Q: What is the target?

A: Ketohydroxyglutarate aldolase from a Chitinophagaceae bacterium, possibly just one domain of it. The binder is a nanobody.

Q: Here is the target: MSDKNQKKFIAVVDENQTDKINEIAEQLKKEGAKIDQVLSFTGIITGSTPNLQKLNKVDGVKSVEEDRENYAL

And the starting nanobody: QVQLQESGGGLVQAGGSLRLSCAASGITSSRPIYAWYRQTPGKQRERIAIILPSGKPYYVDSVKGRFTISRDDAKNTMYLQMNSLIPEDTAVYYCNLLVWRDSPLEAFWGRGTQVTVSS

Predicted structure:
């Protein structure tokens, strides 16, 4: 129906798994995420998803939060 | 332009406390992601604490329960309260800022502040 179910997110990669950040990003895509940025040095992945809860289950992801402040950008 | 200034480092005895500050200027429209890193000679920088725009903090296990990251968005400043310090906490501590500047996220770094914990 509509892309209005897409939520922008910020994912924090576990500090000890930042060397695997591209693999983690691929796993997020498999869980339905569209990836915007992968910041390998800082361990941050940004993107959008219809389901934030699925992303929290990905190994190597320490936290996923909705990014409501930066939707328009 | 974005500029970062760390302060609050120094020499402290084991068991003691320090409070680091990172003042940011040039941030205009978005609320940044703040983080603290530390580095010992010969090793890569380690992210030890991060605080998201929501105000939610996350820590590595080695500092959890002893260190507290916080932010004051009115002052564009973040803090790291370091309690129960041990000699293994000795390092240069760096402020890190991620901001949306015309998309995508851009990273900015402070010059670092030395923390030395004596036994």
């Amino acid at each position: 129906m509509s892309d209005k179910n897409q939520k922008k997110f910020i994912a924090v990669v576990d500090e000890n798994q930042t060397d695997k950040i591209n693999e983690i990003a691929e796993q997020l895509k498999k869980e339905g995420a569209k990836i915007d940025q992968v910041l390998s040095f800082t361990g941050i992945i940004t993107g959008s998803t219809p389901n934030l809860q699925k992303l929290n289950k990905v190994d190597g992801v320490k936290s996923v939060e909705e990014d409501r402040e930066n939707y328009a950008l | 332009q974005v500029q970062l200034q760390e302060s609050g480092g120094g020499l402290v005895q084991a068991g003691g406390s320090l409070r680091l500050s990172c003042a940011a200027s040039g941030i205009t429209s978005s609320r940044p992601i703040y983080a603290w890193y530390r580095q010992t000679p010969g090793k890569q920088r380690e992210r030890i604490a991060i605080i998201l725009p929501s105000g939610k903090p996350y820590y590595v296990d080695s500092v959890k329960g002893r260190f507290t990251i916080s932010r004051d968005d009115a002052k564009n400043t973040m803090y790291l309260q370091m309690n129960s310090l041990i000699p293994e906490d000795t390092a240069v501590y760096y402020c890190n800022l991620l901001v949306w500047r015309d998309s995508p996220l851009e990273a900015f770094w402070g010059r670092g502040t030395q923390v030395t914990v004596s036994s």

Where is the site?

A: It spans target strands carrying I10, V12, Q37, L39, I44, K62, S63 and E65, and loops carrying E15, F41, T42, D67, E69 and Y71. Numbering is sequential along each chain, not an antibody scheme. All structures and outcomes here are a model's predictions, plausible but unverified by measurement.

Q: The start is our incumbent, the best design so far, which each new design modifies and is judged against. In CDR2, I50 rests on target I44 and S54 hydrogen-bonds to target E65. What about I50S and S54P?

A: Predicted binding is greatly reduced, and no reliable pose emerges. Losing both a greasy contact and a hydrogen-bond donor may be responsible.

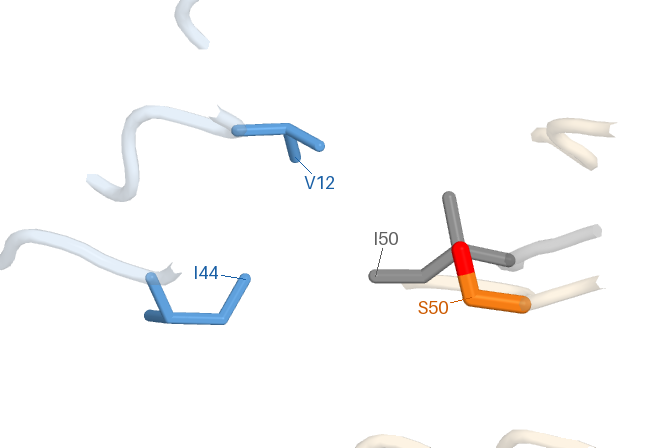
I50S near target V12 and I44, with the old side chain gray, the new one orange and target residues blue. Throughout, dashed lines are the polar contacts of just the one model drawn; some don't hold up in repeat predictions, and the text doesn't count them.

Q: Next are S54T and, in CDR3, L98I and P104A. Besides the serine's bond, L98 touches target T42 and P104 target Q37.

A: The design ranks worse. T54 keeps the bond and I98 adds target L39, but A104 only grazes Q37. The nanobody's W100 leaves target I10 and D67, so CDR3 may sit less snugly.

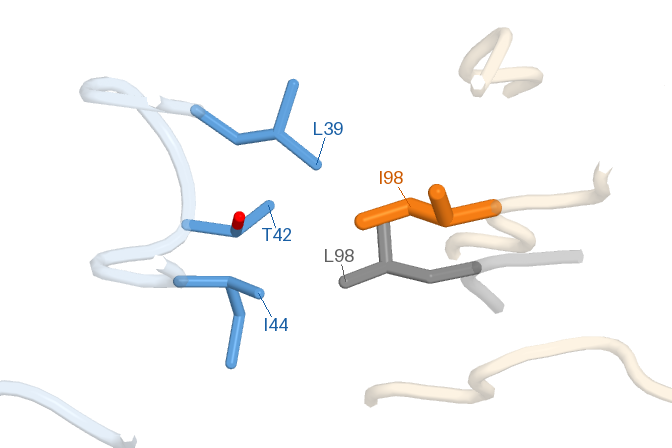
L98I with target L39, T42 and I44.

Q: And I33L with L52Q? I33 in CDR1 meets target I10, while L52 in CDR2 covers target V12 and E65.

A: Predicted affinity is lower. L33 still meets I10. Q52 stays against E65 and hydrogen-bonds to target S63, but gives up V12, perhaps a poor trade of nonpolar contact for polar.

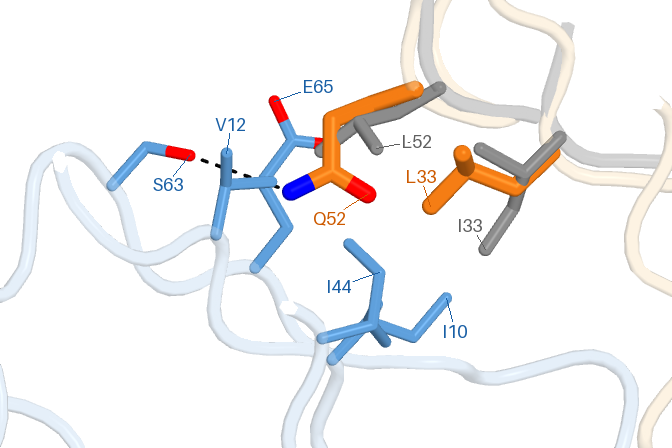
L52Q and I33L with target I10, V12, S63 and E65.

Q: S30 in CDR1 brushes target N70. Y58 in CDR2 lies against target K62 and S63, hydrogen-bonding to the latter. What do S30N and Y58F do?

A: Predicted binding is essentially unchanged, so the incumbent stays. N30 brushes target Y71. F58 keeps the packing without the hydrogen bond, suggesting that bond is dispensable.

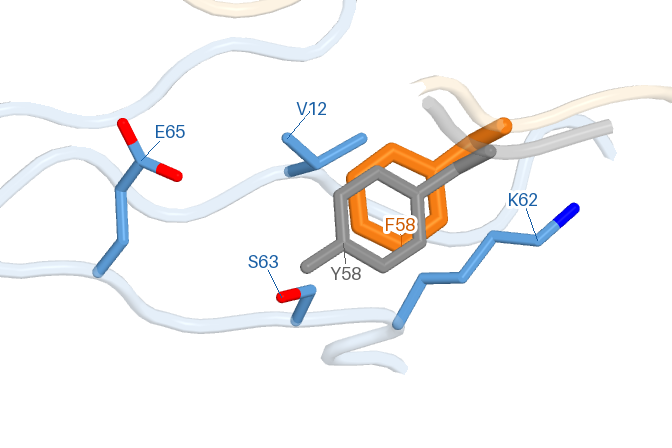
Y58F with target V12, K62, S63 and E65.

Q: How about I33A, I50F and S54E, whose present residues contact target I10, I44 and E65 respectively?

A: This is expected to hurt badly, and the model cannot settle on a pose. A cavity, crowding and repulsion from E65 are all possible causes.

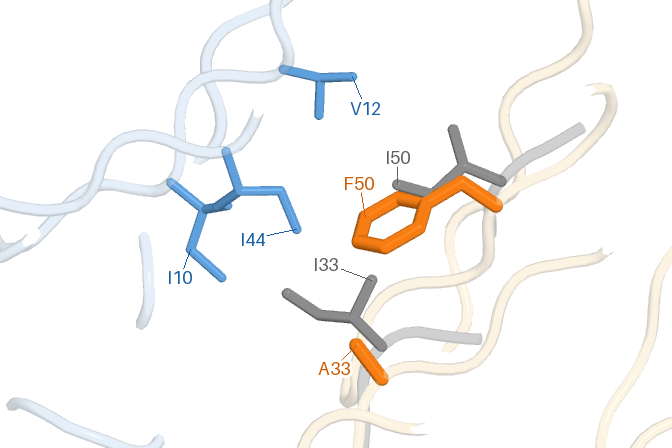
I50F and I33A with target I10, V12 and I44.

Q: K56 in CDR2 skims target E65, and Y58 still holds target K62 and S63. What of K56A with Y58H?

A: Predicted binding is improved, making this the incumbent. A56 also skims E65, and H58 reproduces the tyrosine's contacts, hydrogen bond included. The contacts leave the gain unexplained.

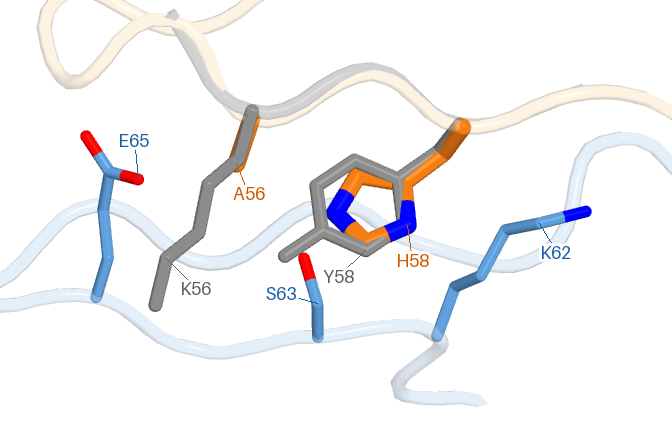
Y58H and K56A with target K62, S63 and E65.

Q: Now R31Y, I33L and P53K. R31 in CDR1 lightly touches target R68 and E69, while I33 and CDR2's P53 share target I10.

A: It ranks far worse. K53 swaps I10 for a salt bridge with E69, L33 touches I10 and target I44, and Y31 finds no lasting partner. The nanobody's Y59 loses its backbone bond to target K62. Removing proline may unsettle CDR2.

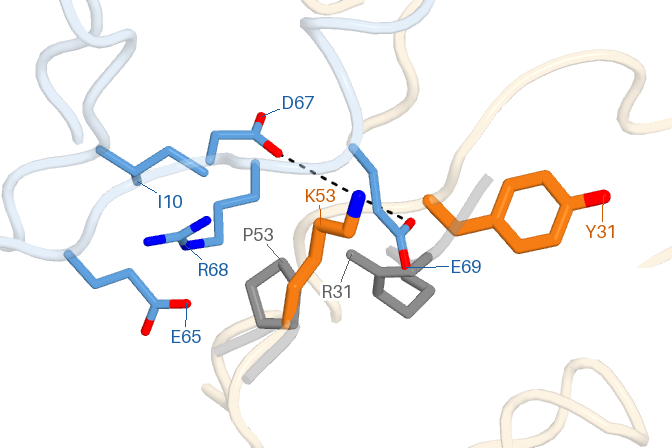
R31Y and P53K with target I10, R68 and E69.

Q: What about T28I, H58L and P104R? T28 in CDR1 has no stable contact, H58 holds target K62 and S63, and P104 now only grazes target Q37.

A: This is predicted to bind better, and all three carry forward. I28 remains unengaged. L58 drops the S63 hydrogen bond but adds target V12, while R104 leans on Q37 and hydrogen-bonds to the backbone of target D36. Either new contact could account for the gain.

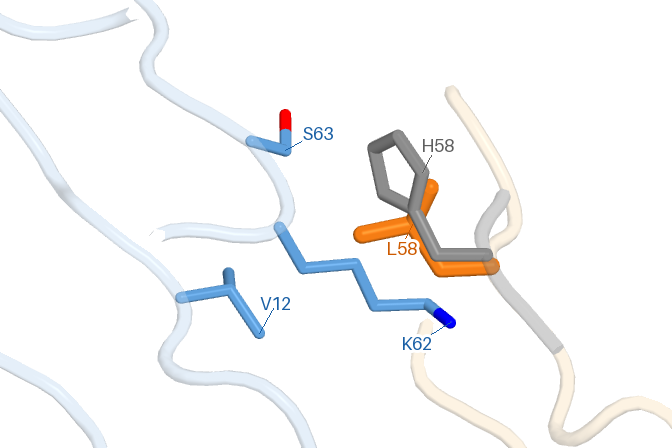
H58L with target V12, K62 and S63.

Q: S54 now bonds to target E65 through backbone and side chain, and L98 touches target I44. How do S54D and L98I fare?

A: Predicted affinity is lower. I98 shifts to target T42, and D54 hardly reaches E65, though neighboring nanobody G55 gains a backbone bond there. Aspartate probably makes a poor partner for glutamate.

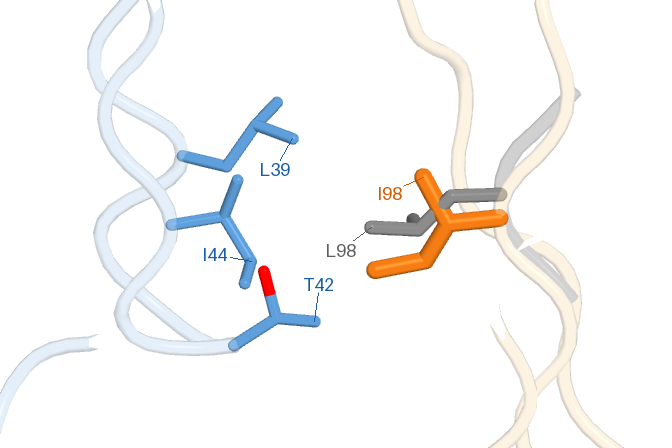
L98I with target L39, T42 and I44.

Q: Consider L52F, S54A and R104H. L52 covers target V12 and E65, S54 bonds to E65, and R104 engages target D36 and Q37.

A: Predicted binding is sharply reduced. A54 lets go of the target, and H104 keeps only Q37. F52 adds target I10, but the nanobody's P53 loses it. The missing hydrogen bonds plausibly outweigh the extra bulk's packing.

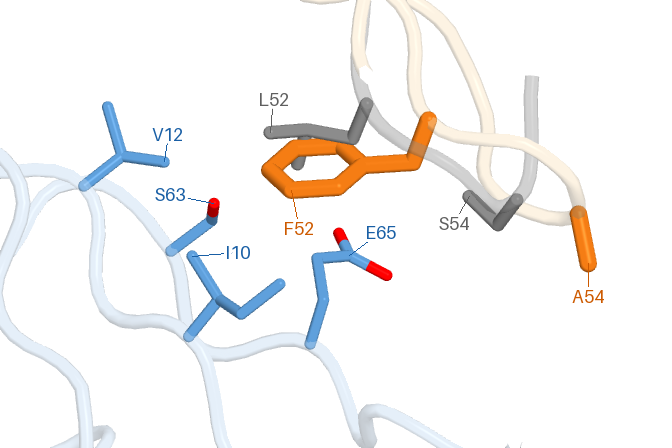
L52F and S54A with target I10, V12 and E65.

Q: Neither Y34 in CDR1 nor V99 in CDR3 makes consistent target contact. What happens with Y34W and V99A?

A: The pair is expected to help, and the design becomes the incumbent. Neither new residue engages the target. Nanobody L98 regains target T42, while nanobody Y37 loses a bond to its backbone. The effect may be indirect, through loop shape.

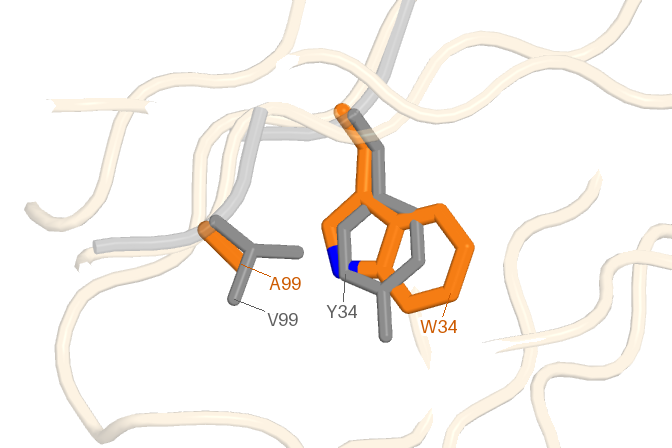
Y34W and V99A, with no target residue near enough to draw.

Q: And P53D with L98D? P53 sits on target I10, and L98 on target T42 and I44.

A: That ranks worse. D53 leaves I10 and just brushes target E65. D98 hydrogen-bonds to T42 but abandons I44. Carboxylates likely suit these nonpolar patches poorly.

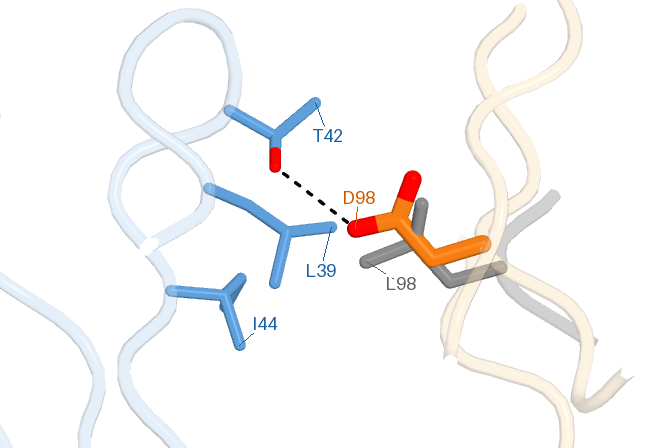
L98D with target L39, T42 and I44.

Q: Take R31H, S54Y and L105Y. R31 now salt-bridges target D67 and touches target E69 and Y71, and S54 bonds to target E65. L105 in CDR3 meets target L39, with a backbone bond to target Q37.

A: It is predicted to bind worse. H31 only skims E69. Y54 lies against E65 and target R68, retaining just its backbone bond. Y105 keeps Q37 but trades L39 for target T46 and a hydrogen bond to D67. These gains apparently cannot offset the losses, which include the salt bridge.

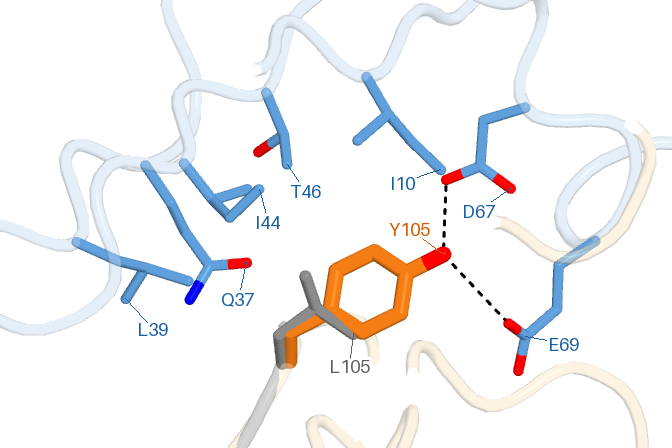
L105Y with target Q37, L39, T46 and D67.

Q: What about A56G, Y59R and L105I? A56 skims target E65, Y59 in CDR2 makes a backbone bond to target K62, and L105 holds target Q37 and L39.

A: Predicted binding is reduced. G56 loses touch, but R59 and I105 preserve their predecessors' contacts, so the cause is unclear. Glycine might loosen the loop.

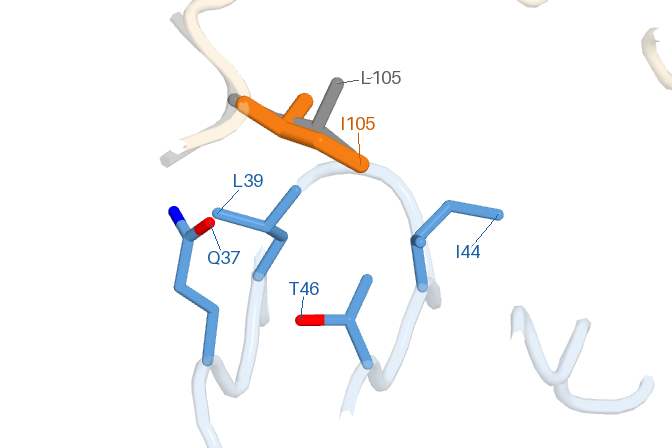
L105I with target Q37, L39 and I44.

Q: R31 lies against target D67, E69 and Y71, while S103 in CDR3 has no regular partner. How do R31W and S103H do?

A: They are expected to hurt. W31 keeps only Y71, and H103 remains unengaged. This acidic loop probably prefers arginine's positive charge.

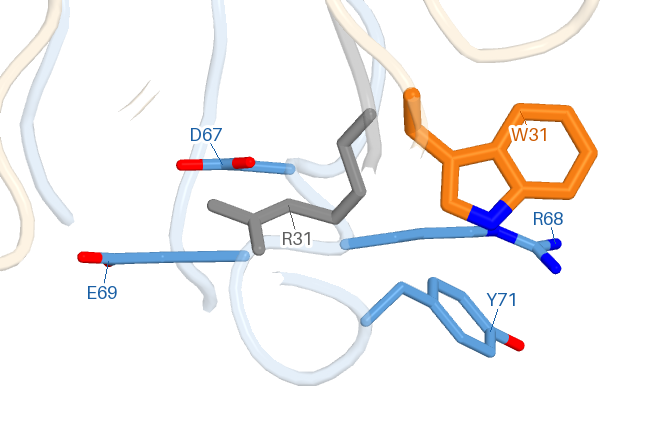
R31W with target D67, E69 and Y71.

Q: And L52A with S54D, where L52 covers target V12 and E65, and S54 bonds to E65?

A: Predicted affinity is much lower. A52 loses V12 and scarcely reaches E65. D54 keeps the backbone bond but puts negative charge beside E65. Lost packing and repulsion likely compound each other.

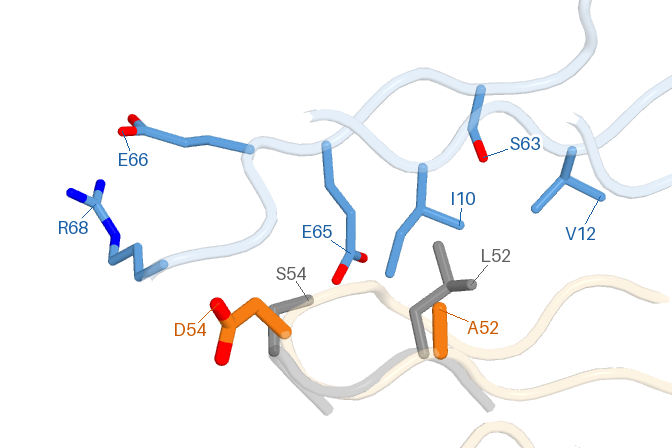
S54D and L52A with target V12, S63 and E65.

Q: Which design is best overall?

A: The one carrying T28I, Y34W, K56A, Y58L, V99A and P104R. It ranks far better than the start, with a confidently predicted interface.

Its sequence is: QVQLQESGGGLVQAGGSLRLSCAASGIISSRPIWAWYRQTPGKQRERIAIILPSGAPLYVDSVKGRFTISRDDAKNTMYLQMNSLIPEDTAVYYCNLLAWRDSRLEAFWGRGTQVTVSS

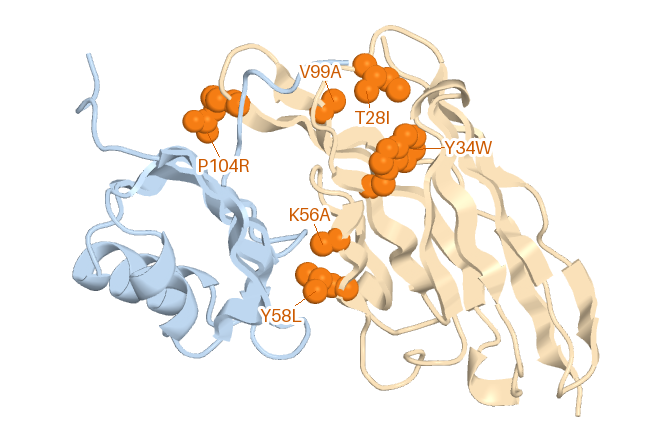
The final complex, target pale blue and nanobody pale orange, with side chains that differ from the start as orange spheres.

Q: What does this target want from a binder?

A: Substitutions came in groups, so individual roles are inferred. The predictions favor nonpolar side chains along the strands: nanobody I33 and P53 on target I10, L52 and L58 on V12, L98 on T42 and I44, and L105 on L39.

Around these, they favor a small hydrogen-bond donor, nanobody S54, at target E65, and arginines at nanobody 31 and 104, reaching target D67 and the D36 backbone. Nanobody Y59 and L105 add backbone bonds to target K62 and Q37. From the framework, R47 bonds to the backbone of target V13 and T42 and salt-bridges E15, while R45 and W109 meet target F41.

The predictions argue against acids at nanobody 53, 54 or 98, replacing I50 or L52, and trading nonpolar packing for a new hydrogen bond or salt bridge.